Biochemist: The target is the dihydrolipoyllysine-residue acetyltransferase component of a bacterial pyruvate dehydrogenase complex, or one domain of it: MSNIVEVRMPKYPECWETCGNCGSGEVVIQTLLVRPGDEIGRDDTILVLETGKVALDIPSPQAGRVVGVFVDEGDLVAEGQLLLTIELA

The starting binder is an antibody Fv: VH: QVQLVQSGAEVKKPGASVKVSCKASGYTFTSYYIHWVRQAPGQGLEWMGYINPKDGETKYAQNFQDRVTMTRDTSISTAYMELSRLRSDDTAVYYCARYLGPYDDDDKDYWGQGTTVTVSS VL: DIVMSQSPSSLSASVGDRVTITCKSSQSSGDNPFPLFAMAWYQQKPGKSPKLLIYWGKNRASGVPDRFSGSGSGTDFTLTISSLQPEDFATYYCQQEFDGPTFGQGTKLEIK

Computed backbone of the complex, before any changes:
Amino acid sequence: MSNIVEVRMPKYPECWETCGNCGSGEVVIQTLLVRPGDEIGRDDTILVLETGKVALDIPSPQAGRVVGVFVDEGDLVAEGQLLLTIELA
Amino acid sequence: QVQLVQSGAEVKKPGASVKVSCKASGYTFTSYYIHWVRQAPGQGLEWMGYINPKDGETKYAQNFQDRVTMTRDTSISTAYMELSRLRSDDTAVYYCARYLGPYDDDDKDYWGQGTTVTVSS
Amino acid sequence: DIVMSQSPSSLSASVGDRVTITCKSSQSSGDNPFPLFAMAWYQQKPGKSPKLLIYWGKNRASGVPDRFSGSGSGTDFTLTISSLQPEDFATYYCQQEFDGPTFGQGTKLEIK
């Protein structure tokens, strides 16, 4: 029986594209806050992105136990990219 | 230095159209979207839509999608909002705005002064 | 469109008070949760254009005093003014900027 779900990079806020002067478009993981085995809640910060202006906290959309982590600090990330897998409670 | 200056007040009858202008200065006009927001007397802010001045692409709020047209003229750094089939409940102040972007240095938004549109019979 | 439910609709307070205004988004966490970094707060005084206070959840705009702070998680977001000043009596709006930037209905903050 598998309660494993994928956690993927969320859609960027529309204001990222519609508000102002966009830079290079490169978005980099500044800080990875989770490891395999960690228990996380819905909306817990799982990573922090560097955008050139500010660091953005990315929340988990689901609660669970982290099983796999597929990114690391310094990685470029894109919308929809697999970040981690979690086992639901 | 960044400034959005809007056209003057309008009085219209029901069923008419209105076109409000928003002239931008102090920055590269094609680098920032222009948003349109209205506010009826005594009411809150209502987002109407945006335009990308670079290519003219638009997105409209659901409530306005069949009545609003947003355009721009890059040669004079001016955005336009046209609202058709006016009703009395379209009486409002209409704002253009340039929102803060992820790579802006000044951490500030910019709004036009507002354009009052009155719709009465 | 994402609906922002703002409370209270109005509030009376005295200079020096601590004030909290809240917004809730219509989307739940399981349905593509609304992240904090898509939240903005605006101040508007009578007869004036709105003025940005807080962008991307908790960042203060240029010239905004540090008594203003934003916070929240999931679908619940808060603007806090730690010690009201006479110039803070205004109407405050939250705005989500994730998809079709929509505003809360506003909170009028009046002098007591």

What does the site look like?

Structural biologist: It includes a loop from M9 to Y12 and P13, a short helix of E14, C15 and W16, and a loop from E17 to N21. Nearby lie K53, V54 and a strand from L56 to P59. I label binder residues VH or VL, numbered sequentially along each chain; unlabelled residues are the target's. Every structure and outcome here is a computed prediction, with no experiment behind it.

Biochemist: What does VL P33Y do, in CDR-L1?

Structural biologist: The proline has no assignable contacts, because the starting design cannot be placed reliably. Computed binding goes up, and the swap is kept. The tyrosine lies against R42, D43, P59 and P61 and hydrogen-bonds to D43. Its ring probably suits the target's prolines, while its hydroxyl offers a polar anchor.

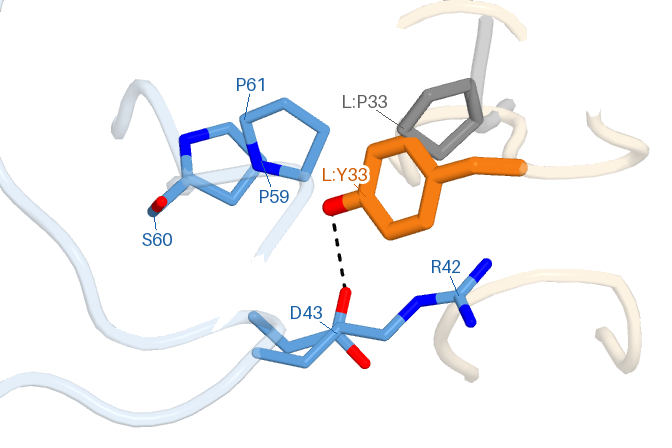
VL P33Y near R42, D43, P59 and P61, with the old side chain gray, the new one orange and target residues blue. Only one of the repeated predictions is pictured each time, with dashes for its possible hydrogen bonds; the description keeps to bonds found in a majority of the models.

Biochemist: What about adding VH S31D, VH L100Y and VL Y55F?

Structural biologist: VH S31 makes backbone hydrogen bonds with G20 and N21, and the other two rest against K53. This design ranks lower and is dropped. Its placement is uncertain, so contacts cannot tell us which swap is responsible.

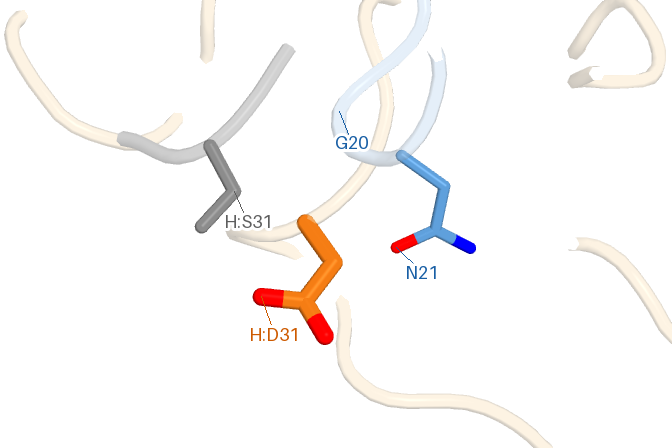
VH S31D beside target G20 and N21.

Biochemist: And VH P102Y with VL K58H and VL D99R?

Structural biologist: VH P102, in CDR-H3, touches W16 and C22 and bonds to the K53 backbone. VL K58 forms a salt bridge with D57, while VL D99 sits near the similarly charged E14. The predicted loss is large, and no dependable pose remains. Losing the proline's shape or the salt bridge may outweigh any relief of repulsion.

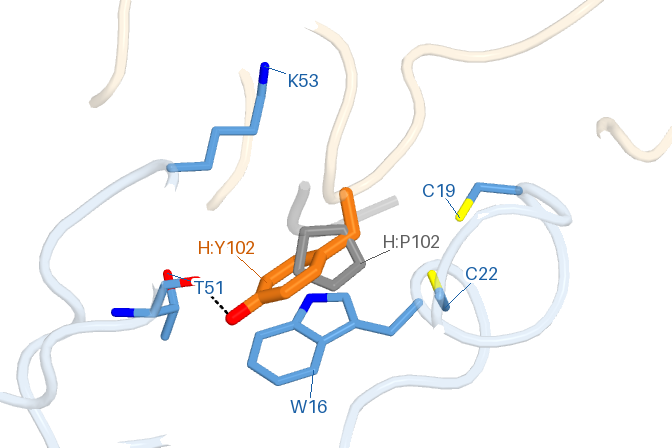
VH P102Y among target W16, C22 and K53.

Biochemist: How do VH D106G, VL Y33W and VL K58M fare?

Structural biologist: VH D106 bonds to K53 through its backbone, VL Y33 covers the patch around P59, and VL K58 pairs with D57. The set is predicted to be harmless, ranking about level, but is not kept. Glycine preserves the backbone bond, tryptophan moves to M9, P10 and I58, and methionine finds no lasting partner. New nonpolar contact may offset the lost salt bridge.

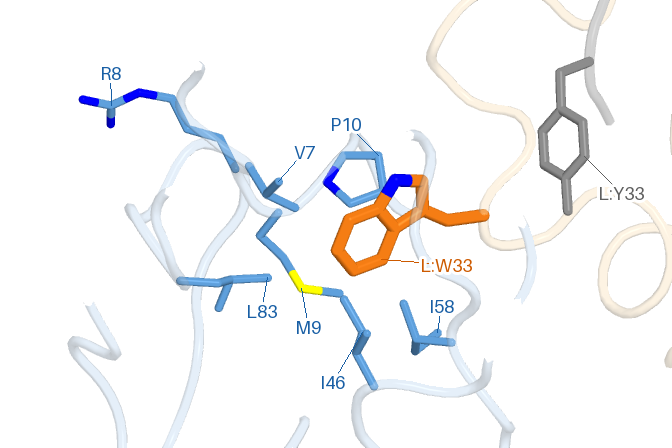
VL Y33W near target M9, P10 and I58, with the old binder overlaid on the new pose.

Biochemist: Suppose the swaps are VH S31K, VH Y50D and VL Y33M.

Structural biologist: VH S31 meets G20 and N21, VH Y50 in CDR-H2 leans on T18, and VL Y33 has its proline contacts and bond to D43. Computed binding goes down, leaving no clear placement. Removing two aromatic rings could cost packing, though neither swap is isolated.

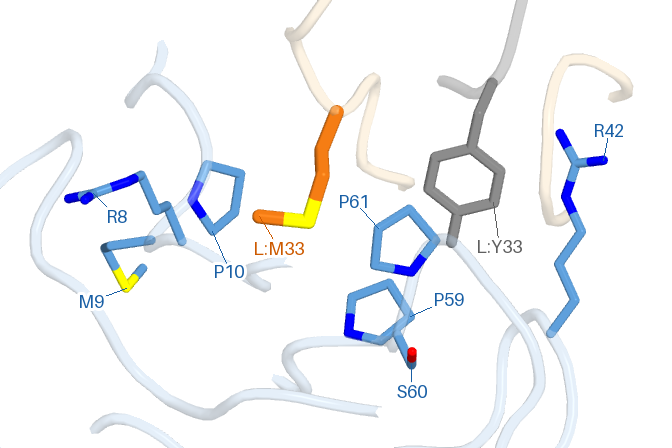
VL Y33M overlaid on the earlier pose, near target R42, P59 and P61.

Biochemist: What happens with VH N52V, VH Y103D and VL D99E?

Structural biologist: VH N52 has no stable partner, VH Y103 touches G25 and G52 and bonds to the E26 backbone, and VL D99 is close to E14. There is a predicted gain, making this the best design so far. VH D103 now bonds through its backbone to K53, VL E99 grazes E17, and VH V52 remains unengaged. Extra negative charge near K53 or less repulsion at E14 might explain it.

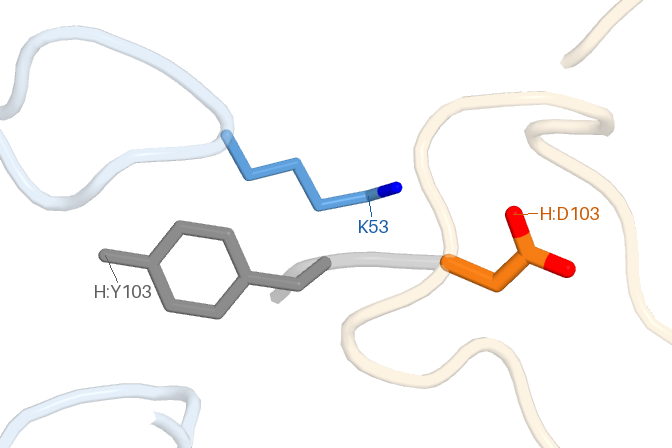
VH Y103D beside target K53, with the old binder overlaid on the new pose.

Biochemist: From there, what about VH S31G and VL Y55N?

Structural biologist: VH S31 now only brushes N21, and VL Y55, a framework residue, lies against K53. The pair is predicted to be harmful, and the pose becomes uncertain. Asparagine may support the lysine's long side chain less well than a ring does, or glycine may loosen CDR-H1.

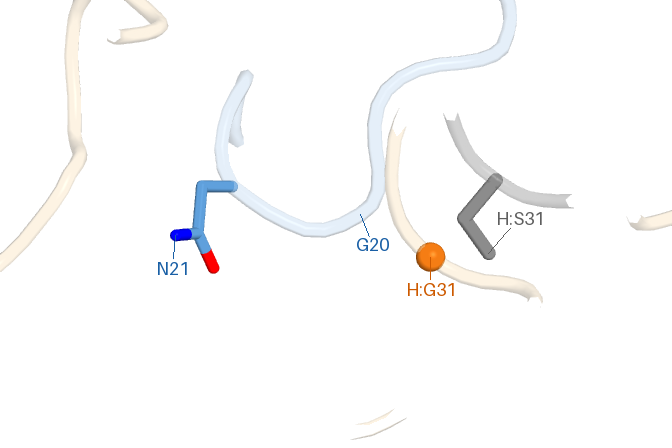
VH S31G next to target G20 and N21.

Biochemist: And VH Y32W with VL F37V?

Structural biologist: VH Y32 scarcely reaches C19, whereas VL F37 nestles among P10, W16, L56 and I58. Computed binding goes down sharply, with no reliable pose. Valine is probably too short to span that hydrophobic patch, although the bulkier tryptophan could contribute.

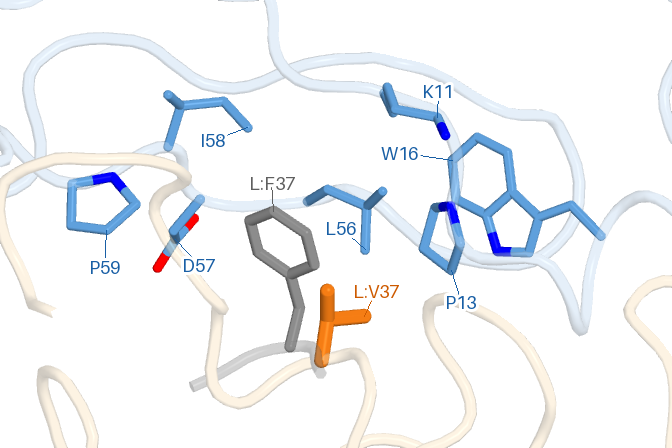
VL F37V among target W16, L56 and I58.

Biochemist: What does VL Y33T do alone?

Structural biologist: The tyrosine contacts R42, P59 and P61 and bonds to D43. This design ranks far lower and has no settled placement. Here the loss belongs to one swap: threonine retains a hydroxyl, but presumably lacks the reach and broad surface of the ring.

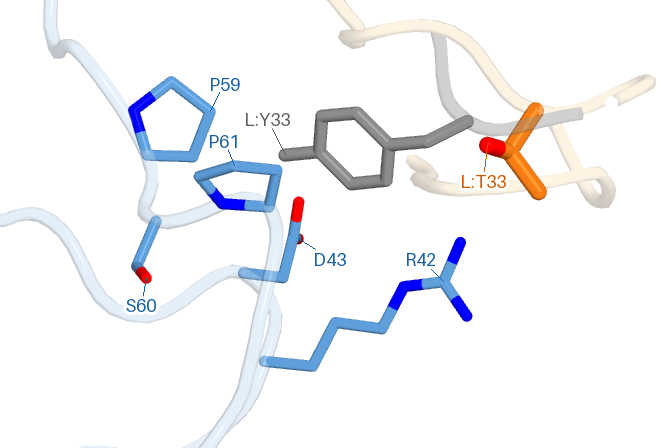
VL Y33T overlaid on the earlier pose, near target D43, P59 and P61.

Biochemist: How about VH S31L, VL A38I and VL W56M?

Structural biologist: VH S31 skims N21, VL A38 touches W16, and VL W56 in CDR-L2 spreads across P13, W16, K53, V54 and L56. The result is a predicted loss, and the pose shifts. Leucine has no steady contact, isoleucine reaches P13, W16 and L56, and methionine meets only C22 and V54. A flexible chain probably cannot replace the wide indole, though the isoleucine may also displace the binder.

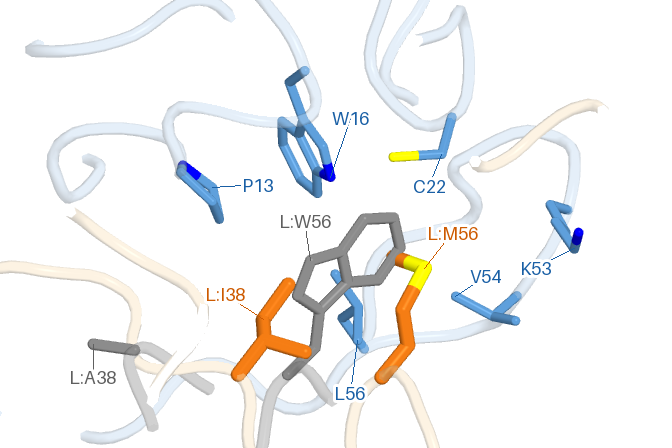
VL W56M and VL A38I around target P13, W16, V54 and L56.

Biochemist: Within CDR-H3, what of VH Y99P, VH P102Y and VH D107L?

Structural biologist: VH Y99 rests on T18, VH P102 lightly touches C19, N21 and K53, and VH D107 forms a salt bridge with K53. Together they are predicted to be very harmful, leaving no trustworthy pose. Leucine cannot pair with a charge, and relocating a proline may reshape the loop.

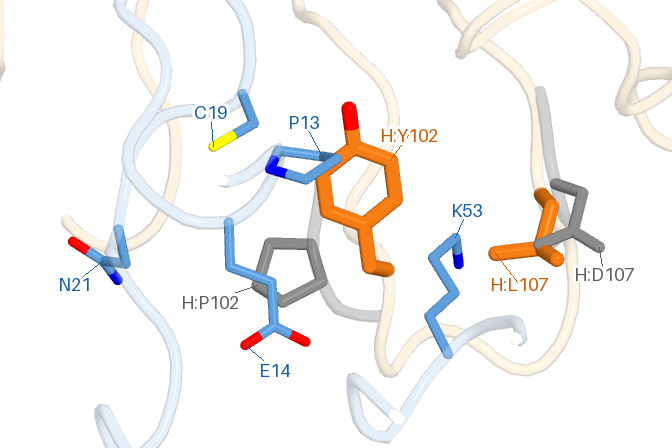
VH P102Y and VH D107L overlaid on the earlier pose, near target C19, N21 and K53.

Biochemist: What about VH S31L with VL F34L and VL P35A?

Structural biologist: VH S31 has its faint contact with N21, VL F34 has no consistent partner, and VL P35 touches P59. Computed binding goes up substantially, and all three are carried forward. VL L34 settles among P10, Y12, P13 and I58, while VL A35 makes no steady contact and VH L31 only grazes G20 and N21. VL Y33 also gains P10 and I58, and VL F37 gains a backbone bond to W16. Removing the proline may let CDR-L1 rearrange and bury the leucine, but the credit cannot be divided.

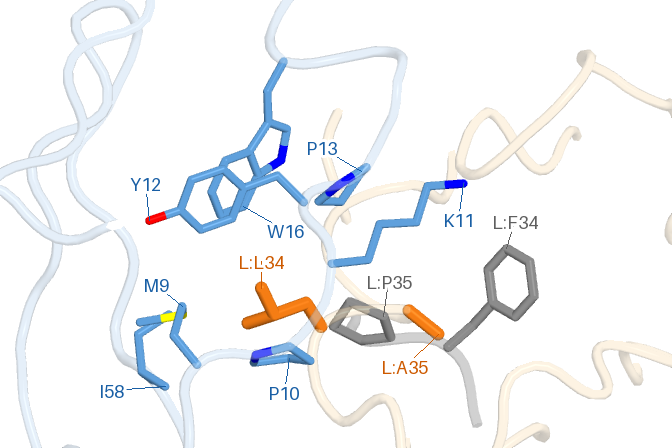
VL F34L and VL P35A near target P10, Y12, P13 and I58, with the old binder overlaid on the new pose.

Biochemist: Then VH G101S, VL Y33I and VL L34F?

Structural biologist: VH G101 bonds through its backbone to K53. VL Y33 now bonds to the R8 backbone and covers P10, I58 and P61, beside VL L34 in its hydrophobic patch. This ranks far below the best design so far. Serine touches C19, isoleucine keeps only P10 and P61, and phenylalanine adds M9. Several contacts with K53 disappear, suggesting a disturbance that spreads across the interface.

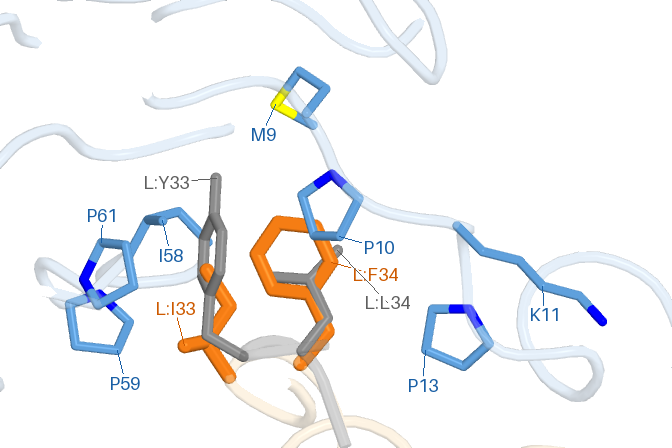
VL L34F and VL Y33I among target M9, P10, I58 and P61.

Biochemist: How does VL F98W, in CDR-L3, compare?

Structural biologist: The phenylalanine lies along K11, Y12 and P13 and shares a backbone hydrogen bond with E14. The swap brings a predicted loss. Tryptophan keeps all those contacts, but VL L34 loses P13. The larger ring may crowd that loop, though the contacts explain little.

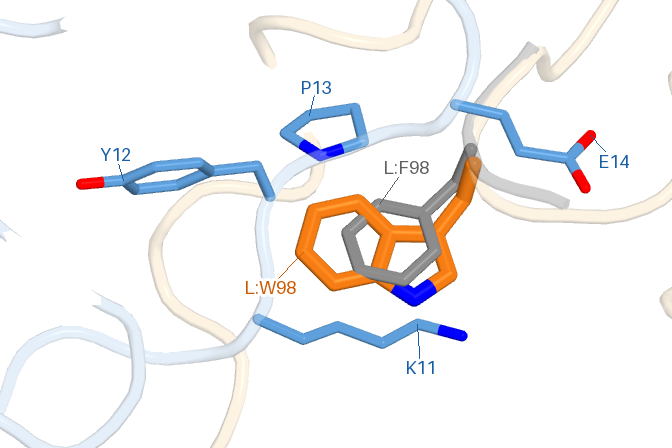
VL F98W along target K11, Y12, P13 and E14.

Biochemist: And VH Y33R together with VH G101S?

Structural biologist: VH Y33, in CDR-H1, touches T18, and VH G101 has its backbone bond to K53. The pair is predicted to be helpful, and both stay. Arginine forms a salt bridge with E17 and hydrogen bonds to the backbones of E14 and G20, while serine hardly meets K53. A long, positive side chain plausibly suits this acidic stretch, although its effect is not isolated.

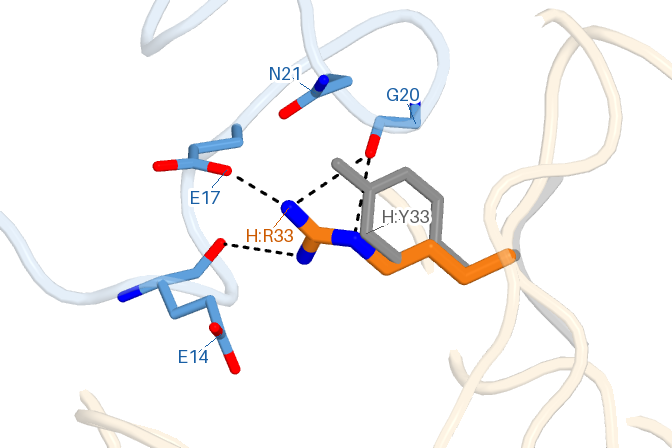
VH Y33R near target E14, E17 and G20, with the old binder overlaid on the new pose.

Biochemist: What follows from VH Y50F, VL Y33F and VL F37L?

Structural biologist: VH Y50 hydrogen-bonds to E14, VL Y33 bonds to the R8 backbone, and VL F37 covers W16, L56, I58 and P59. Computed binding goes down steeply. Both tyrosine hydrogen bonds vanish, although VL F33 still packs broadly, and the leucine misses I58 and P59. These conservative-looking swaps probably remove useful hydroxyls and hydrophobic reach together.

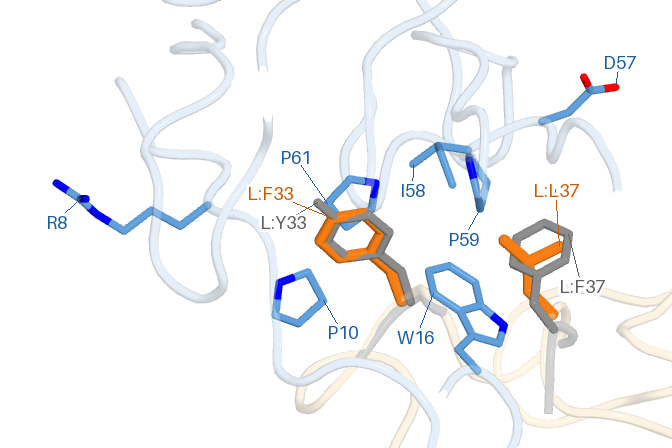
VL Y33F and VL F37L near target R8, W16, I58 and P59.

Biochemist: What about VH L31I and VL E97D?

Structural biologist: VH L31 pairs backbone to backbone with G20, as VL E97 does with C15. The design ranks lower. Isoleucine trades its bond for contact with N21, while aspartate keeps C15 but places its charge near E14. VH R33 also loses G20, so either repulsion or a disturbed CDR-H1 could be responsible.

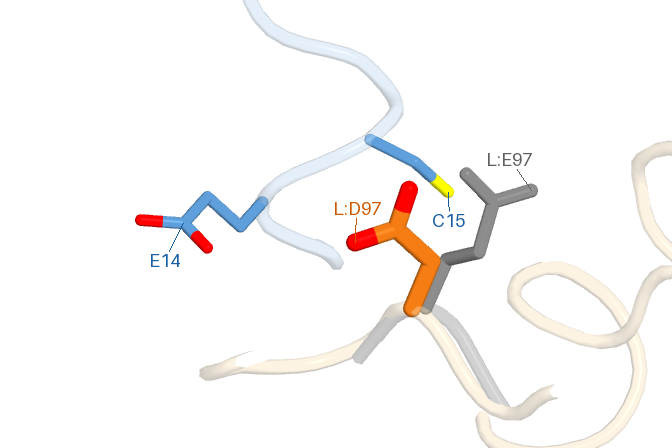
VL E97D beside target E14 and C15.

Biochemist: And VL L34F by itself?

Structural biologist: The leucine sits among P10, Y12, P13, W16 and I58. The swap is predicted to be harmful. Phenylalanine adds M9 and L49 but gives up P13, and VH R33 loses its hold on G20 and its packing against E14. The bulkier ring may nudge the binder out of register despite touching more of the target.

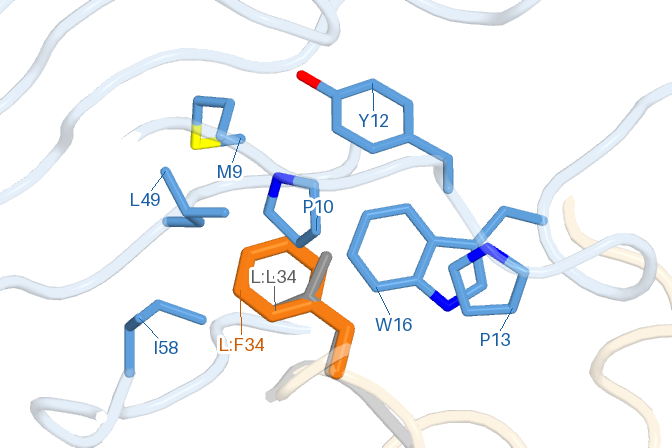
VL L34F among target M9, P10, Y12, W16 and L49.

Biochemist: Which design comes out best overall?

Structural biologist: The one carrying VH S31L, VH Y33R, VH N52V, VH G101S and VH Y103D, with VL P33Y, VL F34L, VL P35A and VL D99E. It ranks far higher than the start, and its interface is predicted with confidence.

Its sequence is: VH: QVQLVQSGAEVKKPGASVKVSCKASGYTFTLYRIHWVRQAPGQGLEWMGYIVPKDGETKYAQNFQDRVTMTRDTSISTAYMELSRLRSDDTAVYYCARYLSPDDDDDKDYWGQGTTVTVSS VL: DIVMSQSPSSLSASVGDRVTITCKSSQSSGDNYLALFAMAWYQQKPGKSPKLLIYWGKNRASGVPDRFSGSGSGTDFTLTISSLQPEDFATYYCQQEFEGPTFGQGTKLEIK

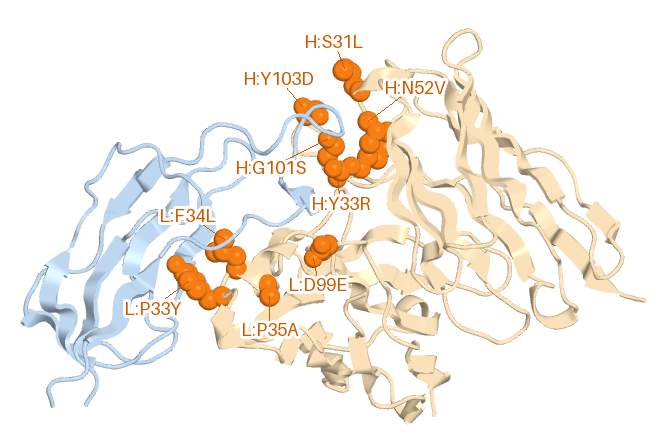
The whole final complex, with the target pale blue, the binder pale orange and side chains that differ from the start as orange spheres.

Biochemist: So what does this target want from a binder?

Structural biologist: The predictions favor closely fitted hydrophobic side chains from VL over P10, P13, W16, L56 and I58. That means leucine rather than phenylalanine at VL 34, and aromatic surfaces at VL F37, VL W56 and VL F98. VL 33 seems to need a large ring that can donate a hydrogen bond: tyrosine helps alone, and tryptophan is tolerated in one combination.

The favored VH surface is more polar. VH R33, VH Y50 and VH K59 engage the acidic stretch around E14 and E17, while the aspartate-rich CDR-H3 holds K53 through backbone bonds and the VH D107 salt bridge, with VL Y55 alongside.

Single swaps argue against threonine at VL 33 and extra bulk at VL 34 or VL 98. With less certainty, combined swaps argue against shrinking VL F37 or VL W56, stripping the tyrosine hydroxyls, moving acidic groups toward E14, or replacing VH P102 and VH D107.